# Reading a Designed Interface on Ribonuclease BN

The target is a ribonuclease BN, a tRNA processing enzyme, from Desulfovibrionaceae; the binder is a 72-residue minibinder.

Target sequence: MYIRCWGARGSIPVSGPEYIKYGGDTACLEIRTGNSDSVVIVDAGSGVRPLSNSLIREERREYTFLFTHAHWDHILGFPFFKPLYLRDSVIDLYGCPTTQGNMQTLLARTMSAPYFPVPFDELRADIRYGEFCRDAMMLDGMRVECIPLSHPNMGVGFRFSEGDTSFVFLTDNELGHVHRGGRDFSEYVAFCAGADLLLHDAEYLPEEYPQRKGWGHSSFDQVVELALAADVGTLGLFHHNQDRVDADVDDIVARCRALLVERGSDMKCFGVSQTWTTRL

Starting binder sequence: SADDVPGLTPEQRARFRQQFEEARALFRRAVRTDDEGLRMEAFDILNDVANQSPAANQFVFLYMPEVAQENQ

Modelled complex:
């Protein structure tokens, strides 16, 4: 299983000389299956634009999207996915309906005038919609499981398994508060249990969280507690607050590593950058 | 806002706004005429702006919702 991050920023795209290390593009992951090299894209934040530029050079016809939810920073890049405009492209979209509608409707709203100049129903790709709210599916030999997020207006997180390897992606998940339709801490521990890699939303400092309770994100100490309780191999911090420069993210990573040492753990921890890759 | 993106000159900002409006006009014509070549041209205008720099990329994504706001 190959994984590349194309955007790890929360809320809106940012730029500047102090954002170079972790990047300013919003949520987008590329996952490739081990032996078949099938492409799965998780969320279409602004990072999907450079991913699209990379993929078009490969002359691919088929693409799969998994959406965690439909907040702006996870869908705003979708109009910049160049295969949408090609008749030969086949695009499978999976998401879970929210209180605001299904993924097709929410993406169409992003691409309606005046937000973007091309209506969604004028795209030329063969776009196929599926709902994925429960249980598991197989994507070209990779098993994908989902879990409801603890987040305003709901969402889903994912567990990817291929052979003996596993990867969990939980963005926009509030561990300190159970939103309607979400799960409690012990249920997220069970979902993450024994994963080789966990990427989790860590938008807040512990000192910020009391004023941010109920806003749909976690503080990094809560994320470390989850990772320890689930006995994950590596923890990656995701969804960096739009105002955190590279030095701020470096400090968060250092504080997370110090917490792990204090707890007697040798778990690896890092901040996800928009150039980060791994092979599990 | 798009006007607050650091590292862009006033001339660059004005040019990028003009390119966004040009792309909008081409997309509208492409839909009206069902012309795949015009859709690709309109896409390439915006993508080429965003490819210039991280600041240009940020500008494009911040400008989209500003254009979308009501003019009331």
């Amino acid at each position: 299983m190959y994984i590349r991050c194309w955007g790890a920023r929360g809320s809106i795209p940012v730029s500047g000389p102090e954002y170079i290390k972790y990047g300013g593009d919003t949520a987008c992951l590329e996952i490739r299956t081990g032996n078949s090299d099938s492409v799965v894209i998780v969320d279409a934040g602004s990072g999907v634009r450079p991913l699209s530029n990379s993929l078009i050079r490969e002359e691919r016809r088929e693409y799969t999207f998994l959406f965690t939810h439909a907040h702006w920073d996870h869908i705003l890049g979708f109009p910049f996915f160049k295969p949408l405009y090609l008749r030969d492209s086949v695009i499978d979209l999976y998401g879970c309906p929210t209180t605001q509608g299904n993924m097709q409707t929410l993406l169409a709203r992003t691409m309606s005038a005046p937000y973007f100049p091309v209506p969604f129903d004028e795209l030329r790709a063969d776009i196929r919609y599926g709902e994925f709210c429960r249980d598991a599916m197989m994507l070209d030999g990779m098993r994908v499981e989902c879990i409801p997020l603890s987040h305003p207006n709901m969402g889903v997180g994912f567990r990817f398994s291929e052979g003996d390897t596993s990867f969990v992606f939980l963005t926009d998940n509030e561990l300190g508060h159970v939103h309607r339709g979400g799960r409690d801490f012990s249920e997220y521990v069970a979902f993450c249990a024994g994963a080789d890699l966990l990427l989790h939303d860590a938008e807040y400092l512990p000192e910020e969280y009391p004023q941010r309770k109920g806003w749909g994100h976690s503080s990094f100490d809560q994320v470390v507690e989850l990772a320890l309780a689930a006995d994950v191999g590596t923890l990656g911090l995701f969804h960096h607050n739009q105002d955190r420069v590279d030095a701020d993210v470096d400090d968060i990573v250092a504080r997370c590593r110090a917490l792990l040492v204090e707890r007697g753990s040798d778990m690896k921890c890092f901040g996800v950058s928009q150039t980060w890759t791994t092979r599990l | 806002s798009a006007d607050d993106v650091p590292g862009l000159t006033p001339e660059q900002r004005a040019r990028f706004r003009q390119q966004f409006e040009e792309a909008r006009a081409l997309f509208r014509r492409a839909v009206r005429t069902d012309d795949e070549g015009l859709r690709m041209e309109a896409f390439d205008i915006l993508n080429d702006v965003a490819n210039q720099s991280p600041a240009a990329n940020q500008f494009v994504f911040l400008y989209m919702p500003e254009v979308a706001q009501e003019n009331q």

Both the structures and the binding outcomes described here are computed from modeled complexes of target and binder, not measured.

## The middle of helix 2

The first mutant combines Arg39Tyr + Asn51Asp, both on binder helix 2. It ranks higher than the starting design and becomes the running best. Arg39 had formed a salt bridge with target Glu122, but it also sat close to target Arg124, a like charge. Tyr39 gives up that mixed arrangement and packs against target Tyr85 and Val118. Asn51 had hydrogen-bonded to target Arg49 and Asn53; Asp51 instead forms a salt bridge with Arg49. A plausible reading is that an aromatic ring suits the first spot and a negative charge the second, although the pair was tested together and the credit can't be divided.

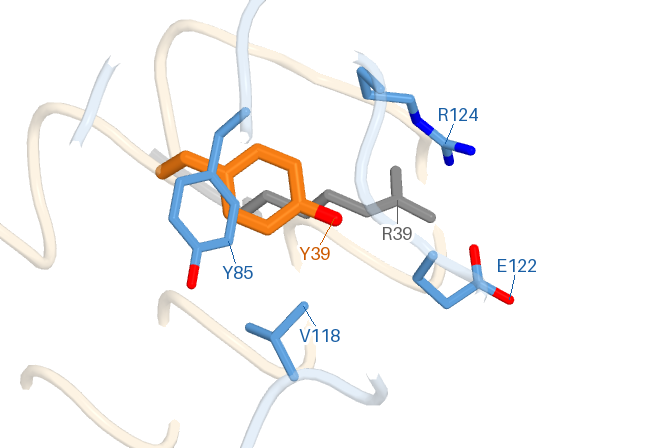
Arg39Tyr in close-up, with the old side chain in gray, the new one in orange and target residues Tyr85, Val118, Glu122 and Arg124 in blue. The close-ups each come from a single predicted structure, whose polar contacts are dashed; only those that persist from model to model count as bonds in the text.

## Helix 1, the loop and the start of helix 2

The next mutant carries Phe27Met + Ala68Gly, one replacement on helix 1 and one on helix 3. It ranks level with the running best, which stays in place. Phe27 packs on target Phe116, Pro117 and Val118, and Met27 keeps all three contacts. Ala68 packs on target Pro114, while Gly68, having no side chain to offer, only grazes it. The unchanged ranking probably reflects how well one greasy side chain stands in for another at position 27.

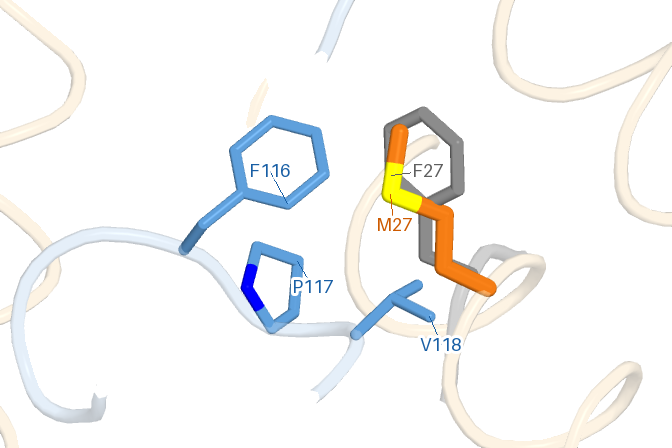
Phe27Met in close-up, with target residues Phe116, Pro117 and Val118.

Asp34Gln + Glu36Phe comes next, changing the loop after helix 1 and the start of helix 2. This mutant is predicted to impair binding severely, so neither replacement is carried forward. In the running best, Asp34 forms salt bridges with target Arg87 and Arg124. Glu36 also forms one with Arg87, hydrogen-bonds to that residue's backbone, and packs on Leu86 and Arg87. Gln34 is left with a faint touch on Arg124, and Phe36 turns to pack on Tyr85 and Arg124. Removing two negative charges from beside two arginines is the likely cost, though the model can't say which loss matters more.

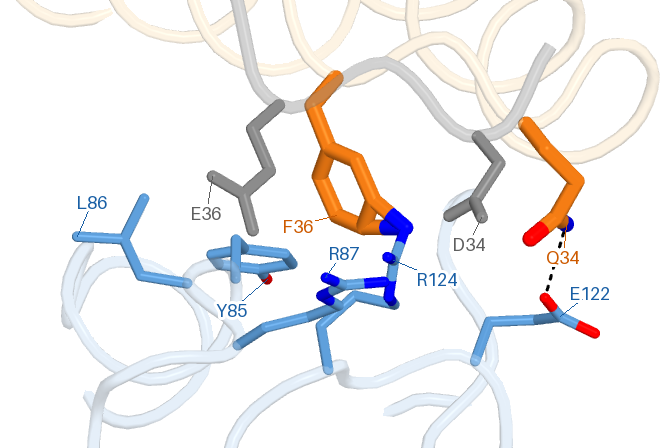
Glu36Phe and Asp34Gln in close-up, with target residues Tyr85, Leu86, Arg87, Glu122 and Arg124.

## Helix 3 against the Pro13–Ser15 loop

Asp44Gln + Gln58Ala pairs a replacement on helix 2 with one on helix 3. The mutant ranks lower, and the running best holds. Asp44 was only lightly in contact with target Lys82, and Gln44 has no lasting contact at all. The bigger change is at position 58. Gln58 hydrogen-bonds to the backbone of target Pro13 and Ser15 and to Ser15 itself, while packing on Pro13, Val14 and Ser15. Ala58 is too short to keep more than a slight touch on Ser15, which may explain much of the drop.

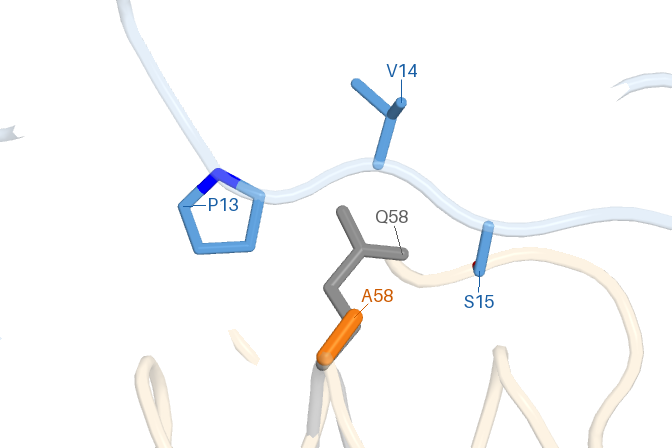
Gln58Ala in close-up, with target residues Pro13, Val14 and Ser15.

Ala55Leu + Met64Ala changes two positions on helix 3. It is expected to be a much weaker binder than the running best, which is kept. Leu55 actually gains packing on target Ser15, where Ala55 made only slight contact. Met64, however, had packed on target Phe116 and Pro117, and Ala64 merely brushes Pro114 and Tyr115. The shrunken hydrophobic surface at 64 is a reasonable suspect, but an unfavorable effect of Leu55 can't be excluded.

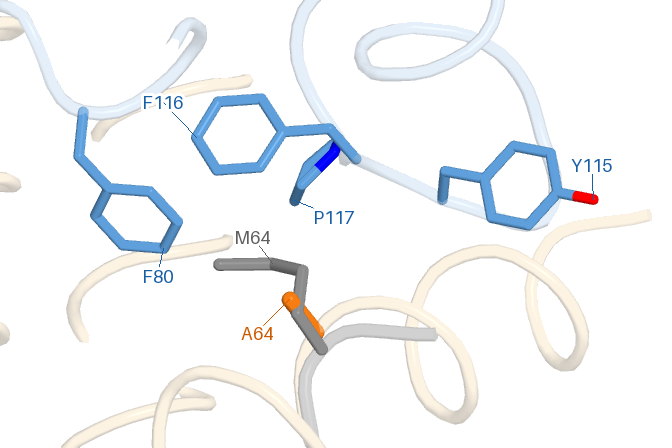
Met64Ala in close-up, with target residues Phe80, Tyr115, Phe116 and Pro117.

Position 55 returns in Ala55Gln + Gln58Leu, again on helix 3. This mutant comes out about even with the running best and does not replace it. Gln55 makes only light contact with target Ser15 and Gly16. Leu58 loses every hydrogen bond that Gln58 made, yet still packs on Pro13 and Ser15. That remaining hydrophobic contact may offset the lost polar ones, at least in this pairing.

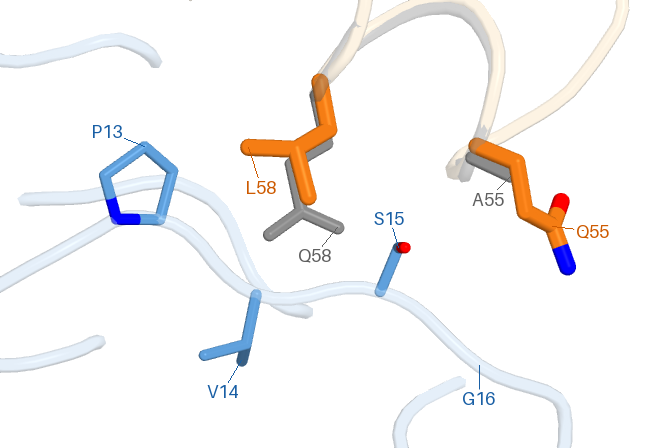
Gln58Leu and Ala55Gln in close-up, with target residues Pro13, Val14, Ser15 and Gly16.

Asp34Pro + Gln58Glu touches the loop and helix 3 together. Its predicted binding falls far below that of the running best, which stands. Pro34 cannot form the salt bridges that Asp34 makes with target Arg87 and Arg124, and keeps only a marginal contact with Arg124. Glu58 retains packing and a hydrogen bond to Ser15, but loses the contacts with Pro13 and Val14 and the hydrogen bonds to the loop's backbone. Loss of the charge at 34 probably contributes; the share due to Glu58 is unknown.

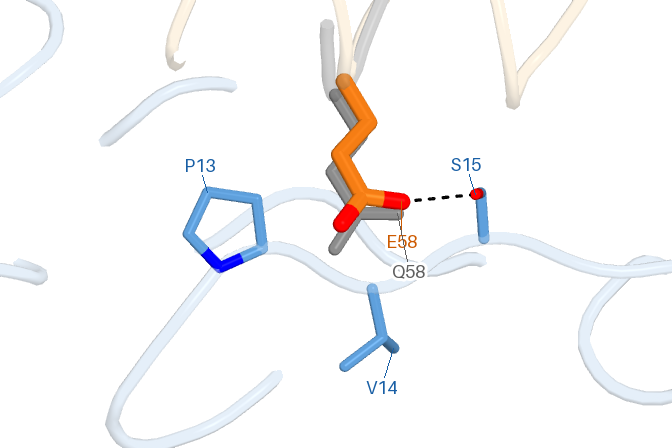
Gln58Glu in close-up, with target residues Pro13, Val14 and Ser15.

## The Phe61 pocket and its neighbors

Glu36Val + Phe61Glu joins the start of helix 2 to helix 3. The mutant ranks far lower, and both replacements are dropped. Phe61 packs on target Ser46, Arg49, Leu76 and Phe80, while Glu36 holds Arg87 through its salt bridge and backbone hydrogen bond. The model does not place this mutant reliably enough for its new contacts to be read. Still, Val36 lacks the charge that pairs with Arg87, and Glu61 puts a charge where an aromatic ring met largely hydrophobic surroundings, so either could plausibly hurt.

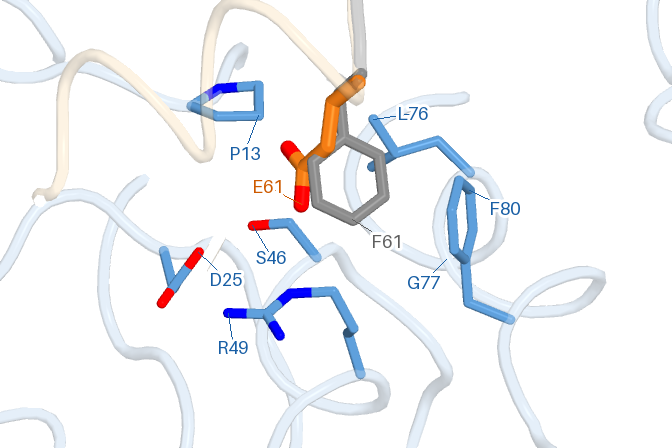
Phe61Glu laid onto the earlier design's pose, with target residues Pro13, Asp25, Ser46, Arg49, Leu76, Gly77 and Phe80.

Leu46Ile + Ala55Leu keeps both positions hydrophobic, one on helix 2 and one on helix 3. Even so, it ranks lower, and the running best is unchanged. Ile46 packs on target Phe80, which Leu46 only lightly touched, and Leu55 packs on Ser15, where Ala55 made little contact. Both positions therefore gain contact on paper, and the contacts do not explain the decline.

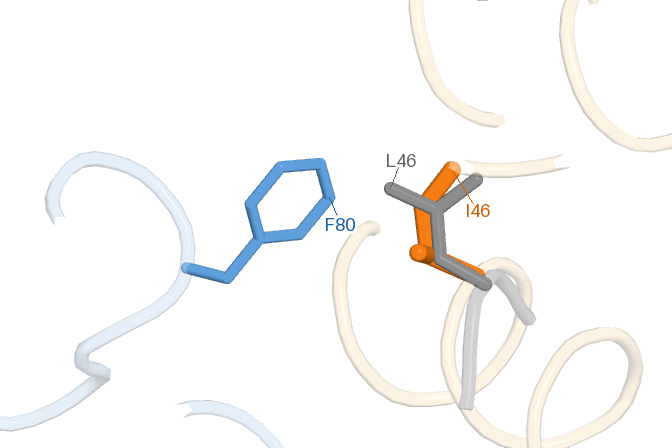
Leu46Ile in close-up, with target residue Phe80.

Tyr39His + Met64Glu revisits the tyrosine on helix 2 along with the methionine on helix 3. It is predicted to be a weaker binder, so Tyr39 and Met64 both stay. His39 still packs on target Tyr85 and Val118, just as Tyr39 does. Glu64, by contrast, has no stable contact where Met64 packed on Phe116 and Pro117. A charged side chain is a poor match for that hydrophobic patch, which makes it the likelier source of trouble, though not a proven one.

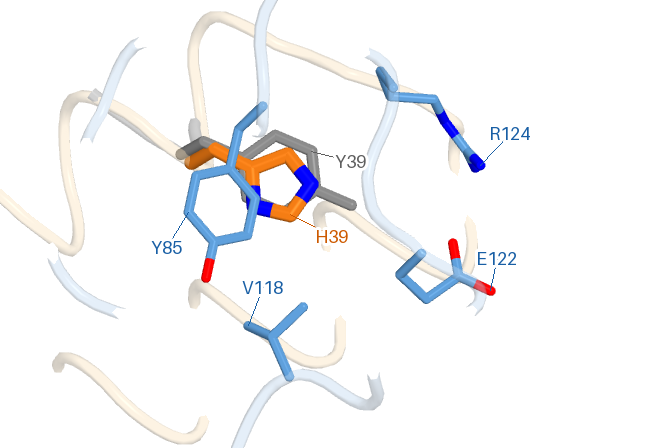
Tyr39His in close-up, with target residues Tyr85, Val118, Glu122 and Arg124.

Ala55Tyr + Phe61Thr enlarges one helix 3 side chain and shrinks another. The result ranks far below the running best, which remains. Tyr55 finds new packing on target Gly16, Pro17 and Ile20. Thr61 keeps only Ser46 from Phe61's set, losing Arg49, Leu76 and Phe80. Nearby, Ala50 no longer packs on Arg49, and Asp51 loses its salt bridge with the same residue. The small, polar threonine probably cannot fill the space of a phenylalanine, but Tyr55 may also disturb the fit.

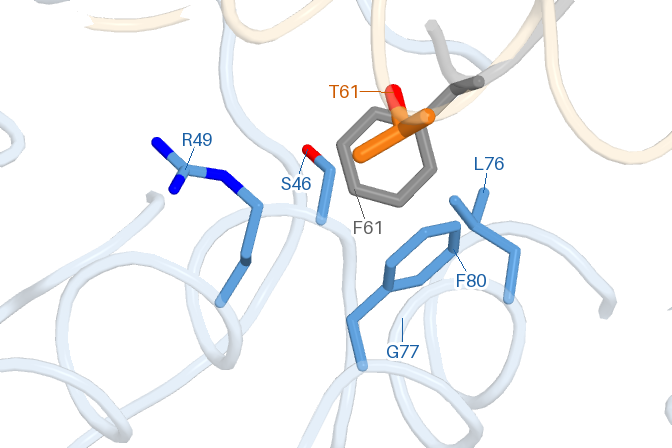
Phe61Thr in close-up, with target residues Ser46, Arg49, Leu76, Gly77 and Phe80.

## Across the interface, from Arg87 to Pro13

Glu36Leu + Ala68Leu places leucine on helix 2 and near the end of helix 3. This mutant is predicted to impair binding by a wide margin, and the running best is retained. Leu36 packs on target Tyr85 and Arg124 but gives up Glu36's salt bridge and hydrogen bond with Arg87. Leu68 shifts from Ala68's contact with Pro114 to Phe116 and Pro117. That added packing does not rescue the mutant, consistent with a real cost for losing the negative charge at 36.

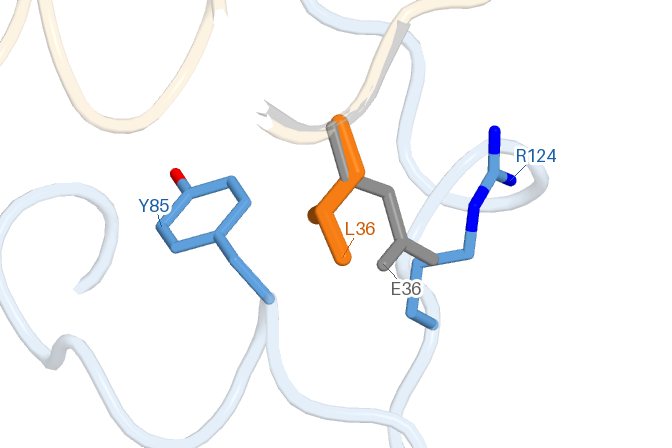
Glu36Leu, with the old binder laid onto the new pose and target residues Tyr85 and Arg124.

Asp44Trp + Gln58Phe puts an aromatic side chain on helix 2 and another on helix 3. The mutant ranks far lower and is set aside. Trp44 touches target Lys82 no more firmly than Asp44 did. Phe58 packs on Pro13 and Ser15 but makes none of Gln58's hydrogen bonds. Leu58 kept the same packing in a mutant that held level, so these contacts alone do not account for so large a drop.

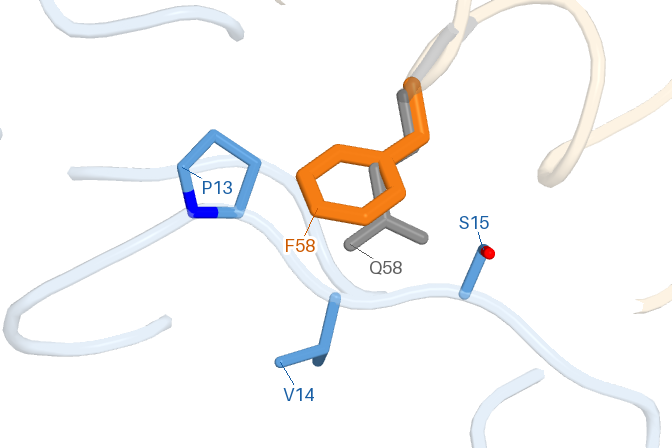
Gln58Phe in close-up, with target residues Pro13, Val14 and Ser15.

Gln58Gly + Phe61Lys alters two nearby positions on helix 3. It is expected to be a far weaker binder, and the running best carries on. The predicted placement is too uncertain to assign new contacts. What is removed is clear: Gln58's side chain, with its hydrogen bonds to the Pro13–Ser15 loop, and Phe61's aromatic ring. Lys61 also brings a positive charge toward a site that includes target Arg49, a likely mismatch.

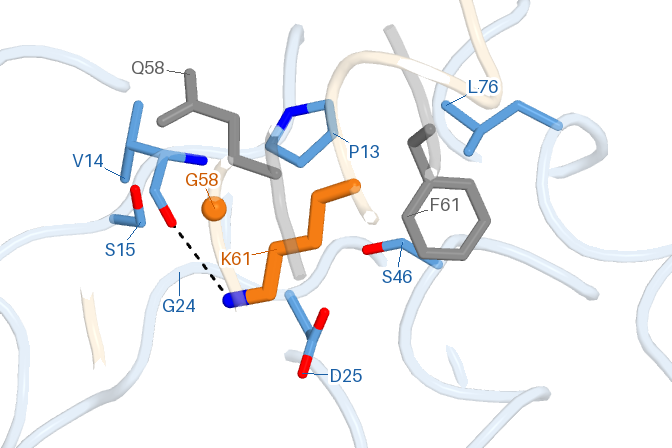
Phe61Lys and Gln58Gly in close-up, with target residues Pro13, Val14, Ser15, Gly24, Asp25, Ser46 and Leu76.

## Arg49, Lys82 and the Phe116 patch

Asn47Asp + Met64Phe changes helix 2 and helix 3 together. This mutant ranks higher and becomes the new running best. Asn47 had hydrogen-bonded to target Arg49 and Asn53. Asp47 keeps the bond to Asn53 and forms salt bridges with both Arg49 and Lys82. Phe64 retains Met64's packing on Phe116 and Pro117 and adds Phe80. Charge pairing at one site and a larger hydrophobic surface at the other both fit the gain, but neither was tested alone.

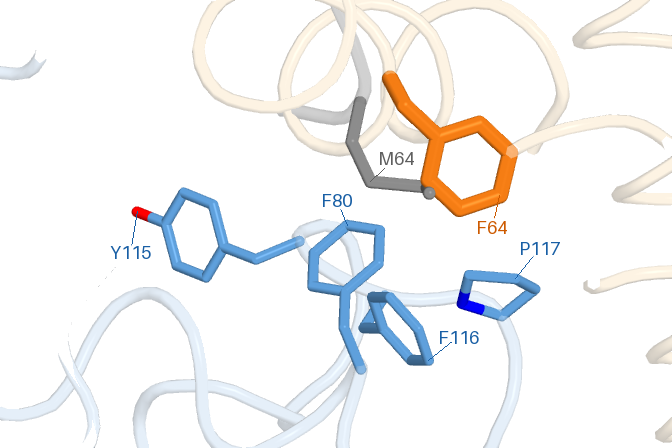
Met64Phe in close-up, with target residues Phe80, Tyr115, Phe116 and Pro117.

Arg24Tyr + Ala50Gly, on helices 1 and 2, is built on that new running best. It ranks lower, so Arg24 and Ala50 stay. Tyr24 packs on target Pro117, which Arg24 barely reached. Gly50 trades Ala50's packing on Arg49 for a hydrogen bond from its own backbone to that residue. With contacts gained as well as lost, the interface gives no clear reason; glycine's tendency to loosen helices is one possibility.

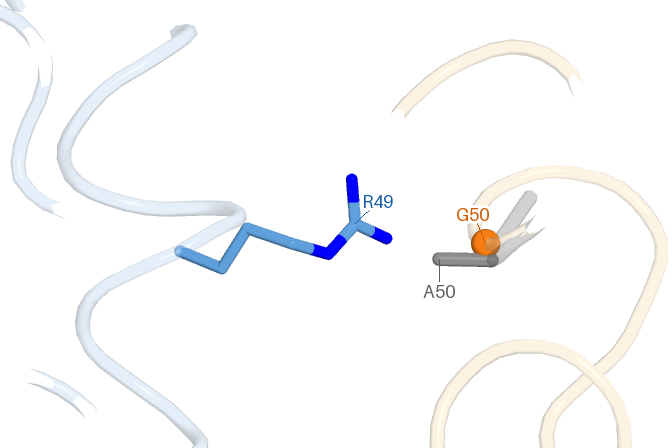
Ala50Gly in close-up, with target residue Arg49.

Asp47Gln + Asn57Leu replaces polar side chains on helices 2 and 3. Predicted binding drops sharply, and the running best keeps both original residues. Asp47 forms salt bridges with target Arg49 and Lys82, and Asn57 hydrogen-bonds to Asp25 and Arg49. The mutant's placement is too uncertain to read its contacts. Uncharged Gln47 cannot replace those salt bridges, and Leu57 has no polar side-chain group for hydrogen bonding, so both losses are plausible causes.

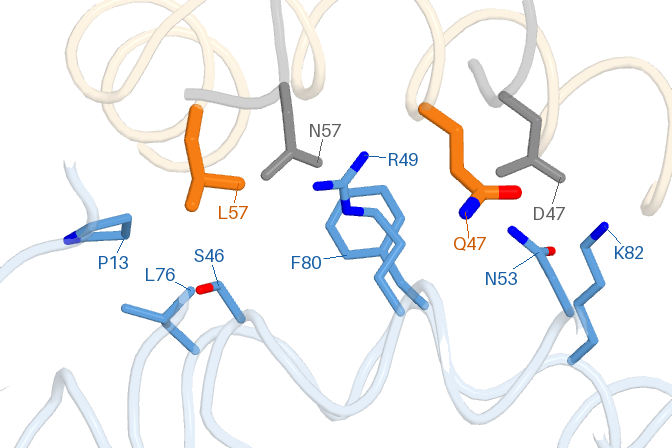
Asp47Gln and Asn57Leu in close-up, with target residues Pro13, Ser46, Arg49, Asn53, Leu76, Phe80 and Lys82.

## The resulting design

The overall best is the mutant that brought in Asp47 and Phe64, on top of Tyr39 and Asp51. With these four replacements, it ranks far higher than the starting design.

Final binder sequence: SADDVPGLTPEQRARFRQQFEEARALFRRAVRTDDEGLYMEAFDILDDVADQSPAANQFVFLYFPEVAQENQ

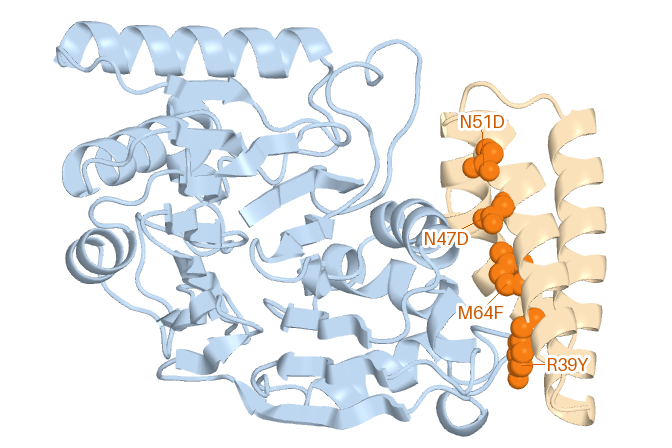
The whole final complex, with the target in pale blue, the binder in pale orange and the side chains that differ from the start as orange spheres.

## What this target wants from a binder

The predictions favor negative charge opposite the target's basic residues. Asp34 and Glu36 face Arg87, with Asp34 also reaching Arg124; every tested mutant that removed either charge ranks far lower, though always alongside another replacement. Asp47 and Asp51 serve Arg49, and Asp47 also engages Lys82.

They also favor hydrophobic side chains in the middle of the interface. Phe61 looks especially demanding: glutamate, threonine and lysine all accompany large drops. Position 64 appears to want size and greasiness, with phenylalanine in the best design and alanine or glutamate in lower-ranked ones. At 39, tyrosine suits Tyr85 and Val118; histidine keeps those contacts, but its own effect remains unresolved. Position 27 seems to accept either phenylalanine or methionine.

Near Pro13–Ser15, Gln58 is the safest choice tested. Leucine may be tolerated, while alanine, glutamate, phenylalanine and glycine all appear in lower-ranked mutants. Asn57 is worth keeping for its polar contacts with Asp25 and Arg49. At 55, extra bulk is doubtful: leucine and tyrosine gain contacts, yet their mutants rank lower.

The broad advice is to match charge with opposite charge, fill hydrophobic patches with hydrophobic side chains, and avoid assuming that more contact means better predicted binding. Because the replacements were tested in pairs, single replacements would be needed to settle how much each position contributes.